Side-chain changes in an antibody Fv directed at YgiN

The target is the quinol monooxygenase YgiN from Rhizobium.

Target sequence: MATNNNETAALAPTTYFIKFKVKPGKNADFEKAIGEVMDGVREKETGNVYCDLLRFPEDHQTYAIVERFKDVEASAIHAEGEHIETFKAAILKNDLLDGPPEVQDLAFIRSK

Starting Fv, with VH and VL each numbered sequentially: VH: EVQLQQSGPELVKPGASVKMSCKASGYTFTKHSIHWNKQSHGKSLEWIGYIFTKEEVAGYNHKFKGKATLTVDKSSSTAYMDVRTLTSEDSAVYYCGRAYYGSFSYWGQGTTLTVSS VL: DVLMTQTPLSLPVSLGDQASISCRSSQTVNKHYFWYSLEWYLQKPGQSPKLLIYKVSNRASGVPDRFSGSGSGTDFTLKISRVEAEDLGVYYCFQTYGFRYTFGGGTKLEIK

A model of the two together, with the target as the first chain:
Amino acid sequence: MATNNNETAALAPTTYFIKFKVKPGKNADFEKAIGEVMDGVREKETGNVYCDLLRFPEDHQTYAIVERFKDVEASAIHAEGEHIETFKAAILKNDLLDGPPEVQDLAFIRSK
Amino acid sequence: EVQLQQSGPELVKPGASVKMSCKASGYTFTKHSIHWNKQSHGKSLEWIGYIFTKEEVAGYNHKFKGKATLTVDKSSSTAYMDVRTLTSEDSAVYYCGRAYYGSFSYWGQGTTLTVSS
Amino acid sequence: DVLMTQTPLSLPVSLGDQASISCRSSQTVNKHYFWYSLEWYLQKPGQSPKLLIYKVSNRASGVPDRFSGSGSGTDFTLKISRVEAEDLGVYYCFQTYGFRYTFGGGTKLEIK
Repeated sequence: MATNNNETAALAPTTYFIKFKVKPGKNADFEKAIGEVMDGVREKETGNVYCDLLRFPEDHQTYAIVERFKDVEASAIHAEGEHIETFKAAILKNDLLDGPPEVQDLAFIRSK
Repeated sequence: EVQLQQSGPELVKPGASVKMSCKASGYTFTKHSIHWNKQSHGKSLEWIGYIFTKEEVAGYNHKFKGKATLTVDKSSSTAYMDVRTLTSEDSAVYYCGRAYYGSFSYWGQGTTLTVSS
Repeated sequence: DVLMTQTPLSLPVSLGDQASISCRSSQTVNKHYFWYSLEWYLQKPGQSPKLLIYKVSNRASGVPDRFSGSGSGTDFTLKISRVEAEDLGVYYCFQTYGFRYTFGGGTKLEIK
């Protein structure tokens, strides 16, 4: 079914590309905080297909997460998870980010 | 049943401070953030800030930074807001709510603050 | 901060009319599930606000299907297909981009 992102939130993509701009001196704290989210996903979210943390090689302050969920319900469970709240609190408490995360919805096309 | 019970109305003089409360029940207090909002008579809602109750970490609207202070008491499942250096512009109804992304919003009944010289 | 502009400020209707309320953000509101939500609230006279719509278009529990939300980017709309007396009150849009939450200015739905 062809989807229109403007009108079909219930049919939204289940693959996300998320960029984080991390403040100077905060890389280790950020990696610890996001690592705890990823540990929670691995241990508790059977609907996660993959979740990879990446860093831009020419800009060491920019990280990305690429993640895919099997369906919209799995994505919603992730978004409402306690680990996400804890991560948001860590970002705020430790002043980790240089601006809000940039999140892009992607359509899954294929994997090998 | 989720409930947020706010403290009663306050009548205070300019220059004073007030501390109002929001007692939560019907859910695990430390799993959800509490947010606070202001509504002056006949005006729009304004977001004041929120507090992550487990970590006790608050974030504020810049307009209210230094004016409002958010705290919690985990043992009593109660969130607090202290508003200092009161003026007549602080007269409003103040709401607490459970900050929950994307599914539910539970609001207290509001605390009316009247600042009168 | 993201500025939310609602139009109209006042919307007089007859019962049974269709109503449409607009909300425009000063920045793109990119995501529905993890970090960002565009929500609609109704505040009836003498009551606390009640959640109607979350993540742009999802109805909260107990909200009649005559309410629908739509939009993307910077432009969002709440529609009421057949206004009933219980729908009268002030409608607010609300957003959570960047950990800084913003209400629109409100739209009063009232009998003409």

All structures and outcomes below are a model's predictions, and none is a laboratory measurement.

1. The starting Fv is the first template. This variant changes VH serine 33 to isoleucine, VL phenylalanine 34 to leucine and VL glycine 98 to arginine. VL Phe34 lies against target Tyr16, Ile18, His78 and Ala79, while the serine grazes target Glu85 and the glycine target Pro100. The calculation strongly disfavors the variant. No reliable binding pose emerges, so contacts cannot explain the loss.

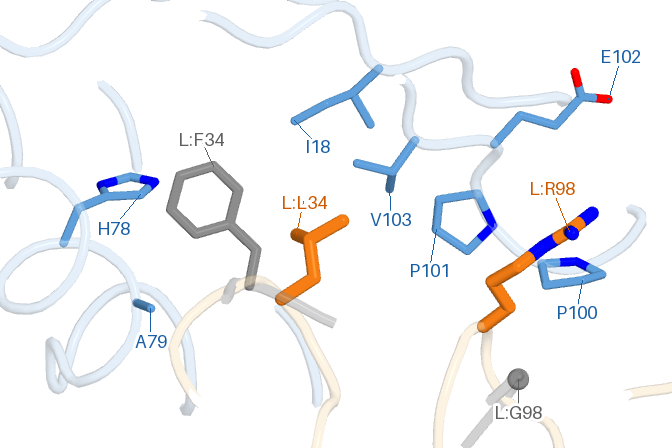
VL phenylalanine 34 to leucine and glycine 98 to arginine (old side chains gray, new orange), with target Ile18, His78 and Pro100 (blue). The close-ups each come from a single predicted structure, whose polar contacts are dashed; only those that persist from model to model count as bonds in the text.

2. The changes are VH glutamate 55 to isoleucine, VH serine 103 to arginine and VL phenylalanine 99 to arginine. The glutamate hydrogen-bonds to target Thr86, the serine has no stable contact, and the phenylalanine rests on target Lys88 and Ile91. The variant underperforms badly in silico, and its pose is uncertain. Losing a hydrogen bond and placing positive charge near target Lys88 may both contribute.

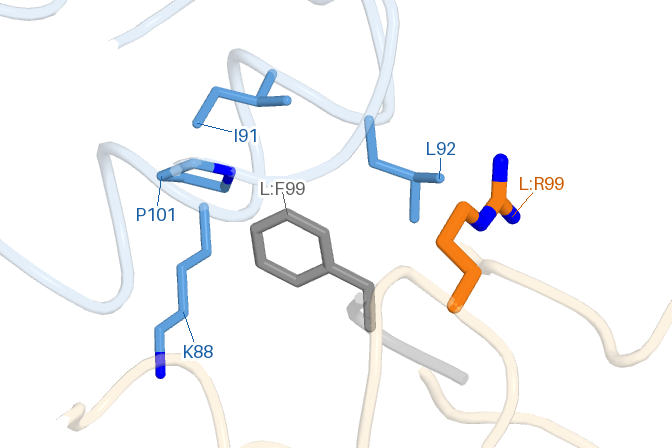
VL phenylalanine 99 to arginine, overlaid on the template's pose, with target Lys88 and Ile91.

3. VH lysine 31 changes to arginine, VH glutamate 55 to tryptophan and VL phenylalanine 99 to glutamate. The lysine brushes target Glu82, and the other two engage the target's Thr86 to Ile91 stretch. This is a far poorer predicted binder, with no dependable pose. Bulk at a polar site, or charge against hydrophobic target Ile91, could be responsible.

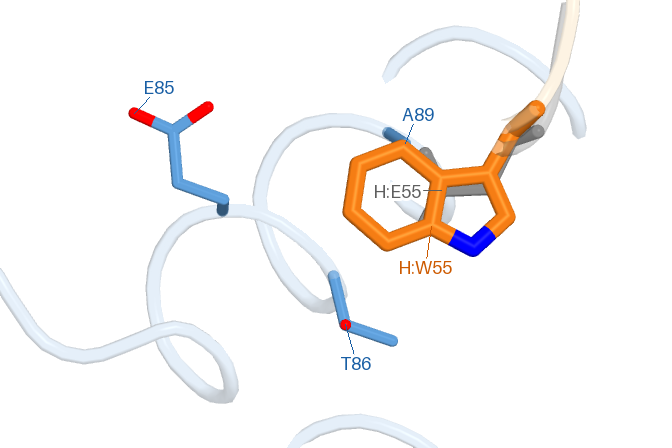
VH glutamate 55 to tryptophan, with target Glu85, Thr86 and Ala89.

4. In VL, asparagine 30 changes to isoleucine, tyrosine 33 to glutamate and phenylalanine 34 to proline. The first two lightly touch target Val103 and Tyr16, respectively, beside the phenylalanine's broader contact. Predicted binding is about the same, and the template stays. VL Pro34 meets target Ala79 and Ile84, and a backbone hydrogen bond links it to target Lys88, perhaps offsetting the lost aromatic ring.

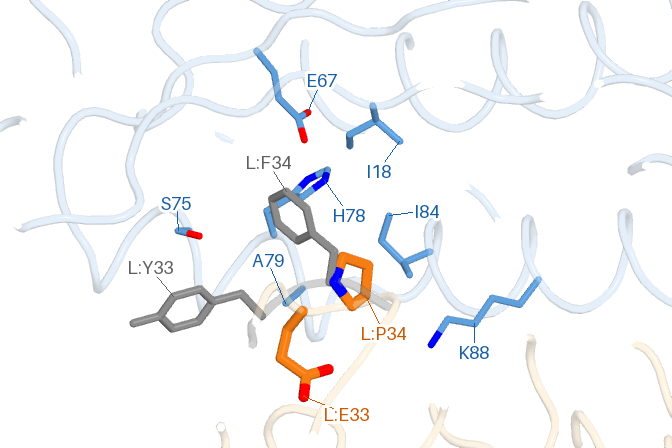
VL phenylalanine 34 to proline and tyrosine 33 to glutamate, with target Ala79, Ile84 and Lys88.

5. This variant changes VL phenylalanine 34 to tyrosine, tyrosine 36 to phenylalanine and lysine 55 to aspartate. VL Phe34 sits by target His78, VL Tyr36 hydrogen-bonds to the backbone of target Pro101, and the lysine has no lasting contact. It is predicted to bind much more weakly and cannot be placed reliably. Removing the hydrogen-bonding hydroxyl at VL 36 is one plausible cause.

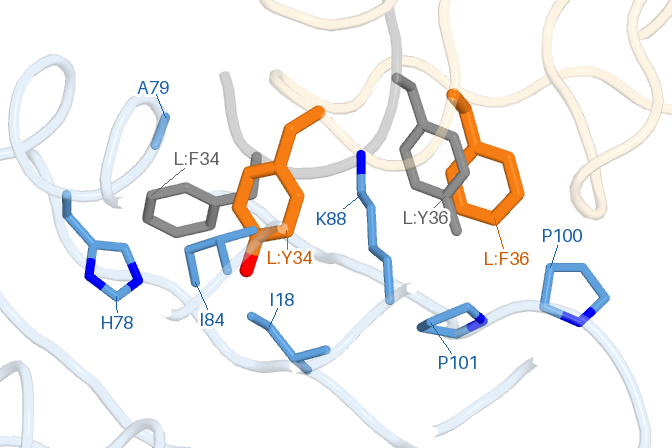
VL phenylalanine 34 to tyrosine and tyrosine 36 to phenylalanine, with target His78 and Pro101.

6. VH alanine 58 changes to serine, VH glycine 59 to leucine and VL lysine 55 to glycine. Both VH residues skim target Leu92, and the lysine has no target partner. The calculation shows no preference, so the template is kept. In a shifted pose, VH Leu59 and VL Phe99 reach target Leu92 as VH Val57 leaves it, apparently an even trade.

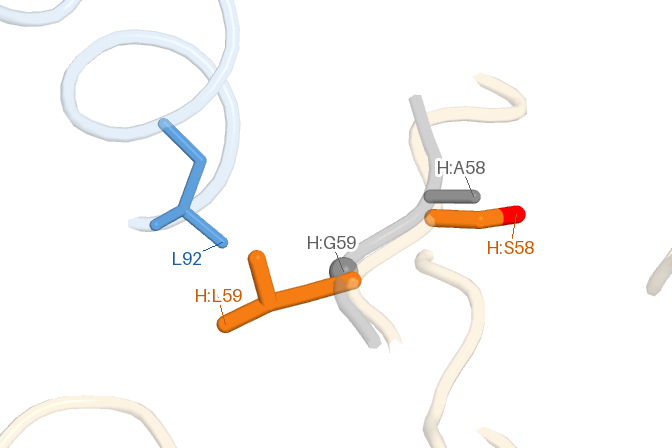
VH glycine 59 to leucine and alanine 58 to serine, with target Leu92.

7. The changes are VH serine 33 to phenylalanine, VL tyrosine 33 to leucine and VL phenylalanine 34 to tryptophan. The first two graze target Glu85 and Tyr16, and the third covers the patch around target His78. The variant is heavily disfavored by the calculation. Two larger side chains may crowd the interface, but there is no trustworthy pose to confirm this.

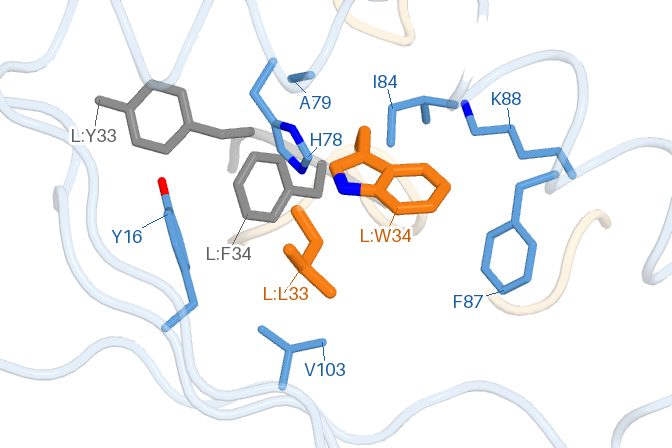
VL phenylalanine 34 to tryptophan and tyrosine 33 to leucine, with target Tyr16, His78 and Ala79.

8. VH phenylalanine 52 changes to leucine, VH alanine 58 to glycine and VL phenylalanine 34 to leucine. VH Phe52 spans target Lys88, Ala89 and Leu92, the alanine skims that leucine, and VL Phe34 covers its usual patch. The result is a much poorer predicted binder. The pose moves, VH Leu52 keeps only target Ala89, and VL Leu34 disengages. Leucine probably cannot replace the rings' broad surfaces.

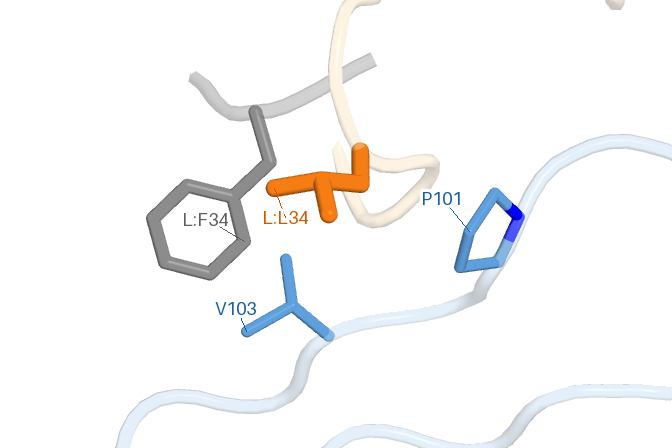
VL phenylalanine 34 to leucine, with the template overlaid on the new pose, near target Pro101 and Val103.

9. This variant changes VH glutamate 55 to glutamine, VH tyrosine 101 to serine and VL histidine 32 to tyrosine. The glutamate hydrogen-bonds to target Thr86, the tyrosine brushes target Glu80, and the histidine has no stable contact. It outperforms in silico and becomes the template. VH Gln55 keeps the hydrogen bond, and VL Tyr32 reaches target Ala12, Pro13 and Asp105. VL Asn30 and Tyr33 gain hydrogen bonds to target Asp105 and Glu67, respectively. Fuller engagement of this VL loop likely helps, although no change is isolated.

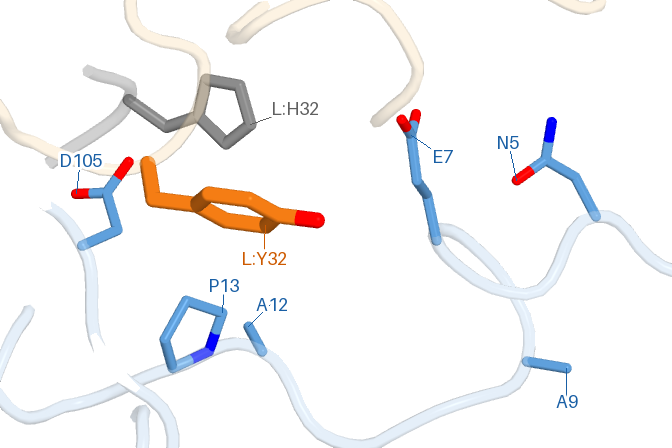
VL histidine 32 to tyrosine, with target Ala12, Pro13 and Asp105.

10. VH serine 33 changes to histidine, VH glutamine 55 to leucine and VL tryptophan 35 to leucine. The serine grazes target Glu85, the glutamine bonds to target Thr86, and the tryptophan nestles among target Phe87, Lys88, Ile91 and Pro101. Predicted binding is far weaker. VH His33 hydrogen-bonds to target Glu85, but the pose shifts, the Thr86 bond disappears and VL Leu35 contacts only target Ile84. The Fv seems to lose both a polar and an aromatic anchor.

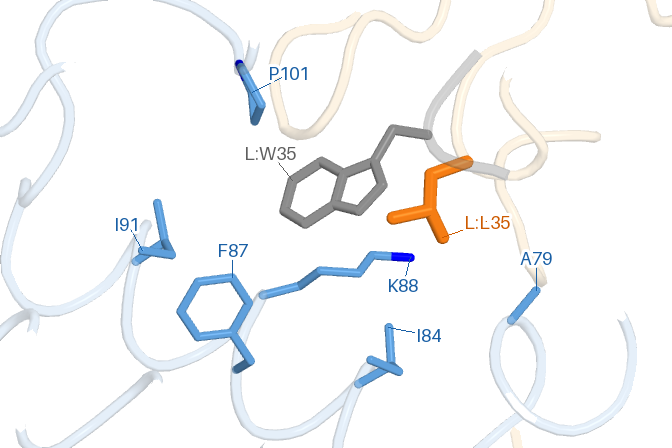
VL tryptophan 35 to leucine, with target Ile84, Phe87, Ile91 and Pro101.

11. The changes are VH tyrosine 100 to arginine, VL phenylalanine 34 to proline and VL leucine 38 to phenylalanine. The tyrosine rests on target Glu80, VL Phe34 now touches target His78, Ala79, Ile84 and Lys88, and the leucine has no steady contact. The calculation favors this variant, which becomes the template. VL Pro34 again forms the backbone bond with target Lys88. VL Tyr32 trades target Pro13 and Asp105 for Ile18, Val103 and a hydrogen bond to Glu67. VH Arg100 only grazes target Glu80, and VL Phe38 adds no contact. Proline may free room for VL Tyr32, which variant 4 lacks.

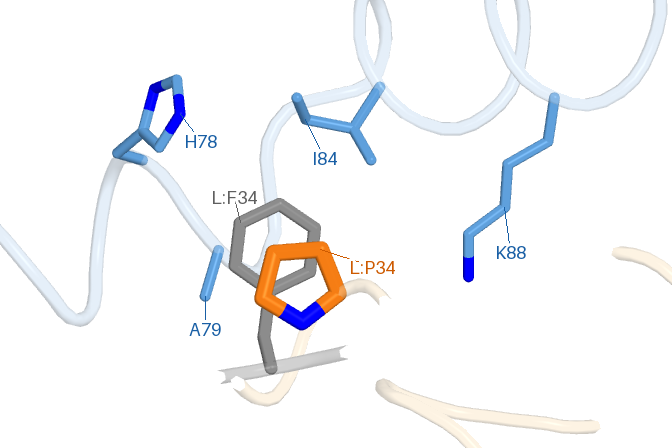
VL phenylalanine 34 to proline, with target His78, Ala79, Ile84 and Lys88.

12. VH glutamine 55 changes to glutamate, VL tryptophan 35 to phenylalanine and VL tyrosine 36 to proline. These residues hold target Thr86, the pocket around target Phe87 and the backbone of target Pro101, respectively. The variant underperforms in silico. The Thr86 bond survives, but VL Pro36 disengages, VL Phe35 moves to target His78, Ala79 and Ile84, and VL Tyr32 loses target Tyr16, Ile18 and Glu67. Losing the VL Tyr36 bond plausibly lets the pose slip.

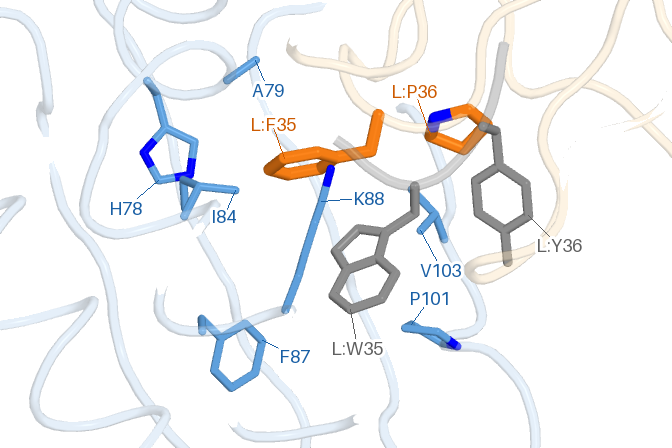
VL tryptophan 35 to phenylalanine and tyrosine 36 to proline, with target His78, Phe87 and Pro101.

13. VH glutamine 55 to glutamate and VL tryptophan 35 to phenylalanine recur, now with VL phenylalanine 99 to histidine, which replaces a contact with target Ile91. Predicted binding is essentially unchanged, and the template stays. VL Phe35 keeps the tryptophan's partners, pointing to VL Pro36 as the problem in variant 12. VL His99 loses contact, possibly offset by gains such as a hydrogen bond from VH Lys54 to target Thr86.

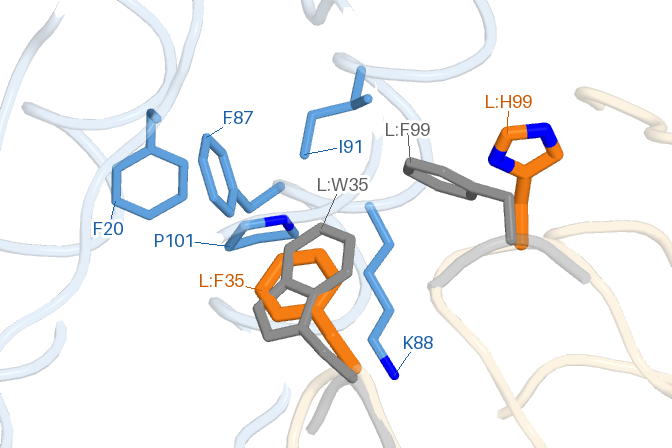
VL tryptophan 35 to phenylalanine and phenylalanine 99 to histidine, with target Phe87, Lys88 and Ile91.

14. This variant changes VH valine 57 to threonine, VL lysine 31 to serine and VL tyrosine 32 to phenylalanine. The valine touches target Leu92 and Lys93, the lysine has no stable partner, and the tyrosine bonds to target Glu67 amid Tyr16, Ile18 and Val103. It is a poorer predicted binder. VH Thr57 keeps its contacts, but VL Phe32 moves to target Pro13 and, like VL Ser31, bonds to target Asp105. VL Tyr33 takes over the Glu67 site. The hydroxyl probably holds VL Tyr32 in the preferred arrangement.

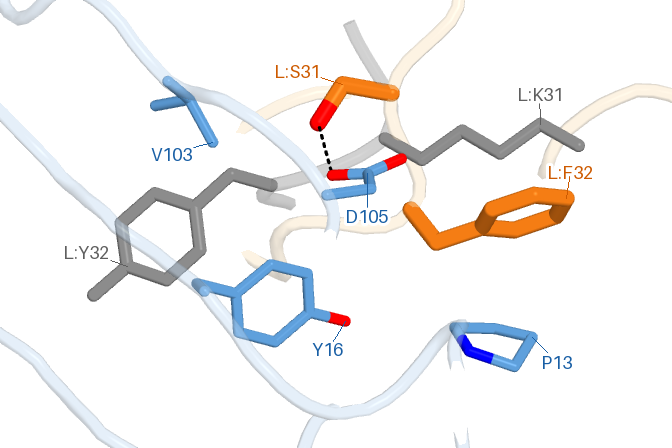
VL tyrosine 32 to phenylalanine and lysine 31 to serine, with the template overlaid on the new pose, near target Pro13 and Asp105.

15. In VL, asparagine 30 changes to isoleucine, tryptophan 35 to phenylalanine and tyrosine 101 to phenylalanine. The asparagine bonds to the backbone of target Val103, the tryptophan fills the target's Phe87 pocket, and the tyrosine makes no steady contact. The variant is predicted to bind more tightly and becomes the template. VL Ile30 lies against target Val103, VL Phe35 retains the pocket, and VL Phe101 stays off the target. Hydrophobic pairing at VL 30 may help, though the three effects cannot be separated.

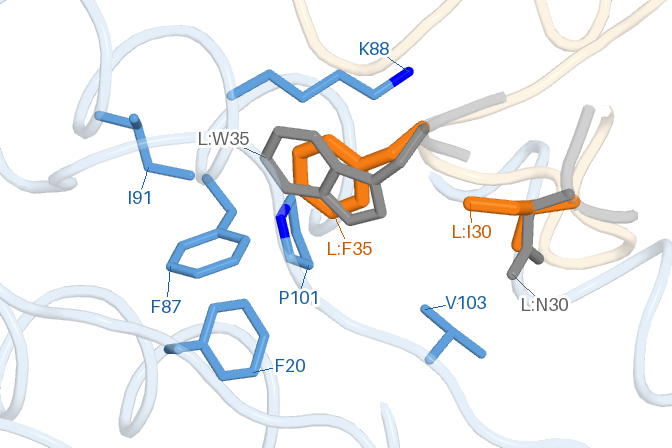
VL tryptophan 35 to phenylalanine and asparagine 30 to isoleucine, with target Phe87, Ile91 and Val103.

16. The changes are VL tyrosine 33 to aspartate, phenylalanine 99 to asparagine and arginine 100 to threonine. The tyrosine brushes target Ala79, the phenylalanine covers target Lys88 and Ile91, and the arginine has no lasting contact. The calculation disfavors the variant. VL Asp33 meets target Val103, VL Asn99 disengages, and VL Tyr32 loses target Tyr16, Ile18 and Glu67. Since variant 13 tolerates lost contact at VL 99, the displaced tyrosine may matter more.

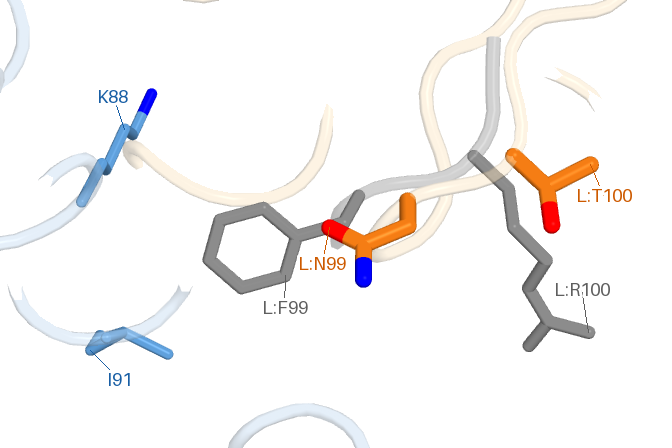
VL phenylalanine 99 to asparagine and arginine 100 to threonine, with target Lys88 and Ile91.

17. VH glutamine 55 changes to serine, VL lysine 31 to methionine and VL tyrosine 36 to tryptophan. The glutamine hydrogen-bonds to target Thr86, the lysine's backbone to target Tyr16, and the tyrosine to the backbone of target Pro101. The variant greatly underperforms in silico. All three bonds vanish, despite added packing elsewhere. Serine is probably too short, and tryptophan lacks the tyrosine's hydroxyl.

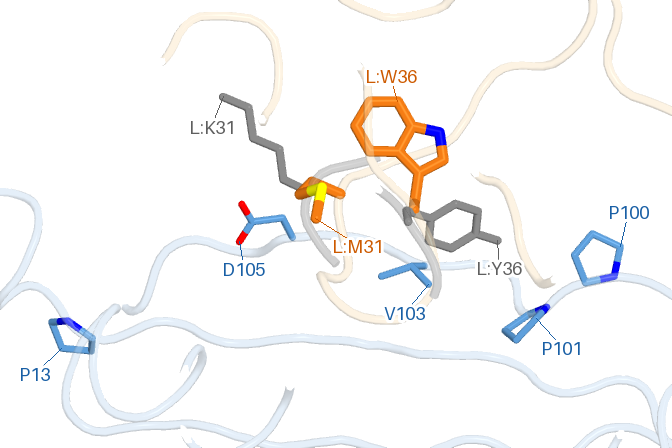
VL lysine 31 to methionine and tyrosine 36 to tryptophan, with target Pro13, Pro100 and Pro101.

The best design is variant 15, a far better predicted binder than the starting Fv. It combines the changes of variants 9, 11 and 15: VH Gln55, Arg100 and Ser101, and VL Ile30, Tyr32, Pro34, Phe35, Phe38 and Phe101.

Final sequence: VH: EVQLQQSGPELVKPGASVKMSCKASGYTFTKHSIHWNKQSHGKSLEWIGYIFTKQEVAGYNHKFKGKATLTVDKSSSTAYMDVRTLTSEDSAVYYCGRARSGSFSYWGQGTTLTVSS VL: DVLMTQTPLSLPVSLGDQASISCRSSQTVIKYYPFYSFEWYLQKPGQSPKLLIYKVSNRASGVPDRFSGSGSGTDFTLKISRVEAEDLGVYYCFQTYGFRFTFGGGTKLEIK

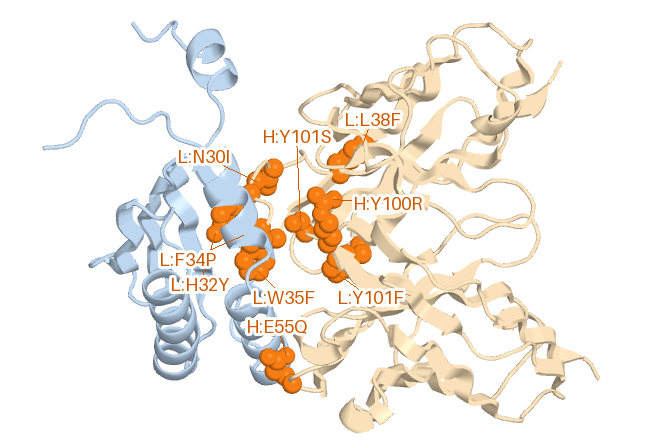
The final complex, with the target pale blue, the Fv pale orange and side chains that differ from the start as orange spheres.

The predictions favor a first VL loop that bridges the target's strands and helices. Tyrosines at VL 32 and 36 combine packing with hydrogen bonds to target Glu67 and the Pro101 backbone. Phenylalanine or tryptophan at VL 35 fills the pocket of target Phe87, Lys88, Ile91 and Pro101. Alongside VL Tyr32, compact proline suits VL 34, and isoleucine at VL 30 suits target Val103.

Along the target helix from Lys88 to Leu92, the favored designs present aromatic or hydrophobic side chains at VH 50, 52 and 57 and VL 99. Glutamine or glutamate at VH 55 reaches target Thr86. In the final model, VH Arg100 and Lys54 form salt bridges with target Glu80 and Glu82, respectively, and VH Ser101 hydrogen-bonds to target Glu80.

The calculations argue against leucine at VH 52, VL 34 or VL 35, larger rings at VL 34, hydrophobic or short residues at VH 55, charge at VL 99, and replacing VL Tyr32 or Tyr36. Because changes always come in groups, each single-position preference remains an inference.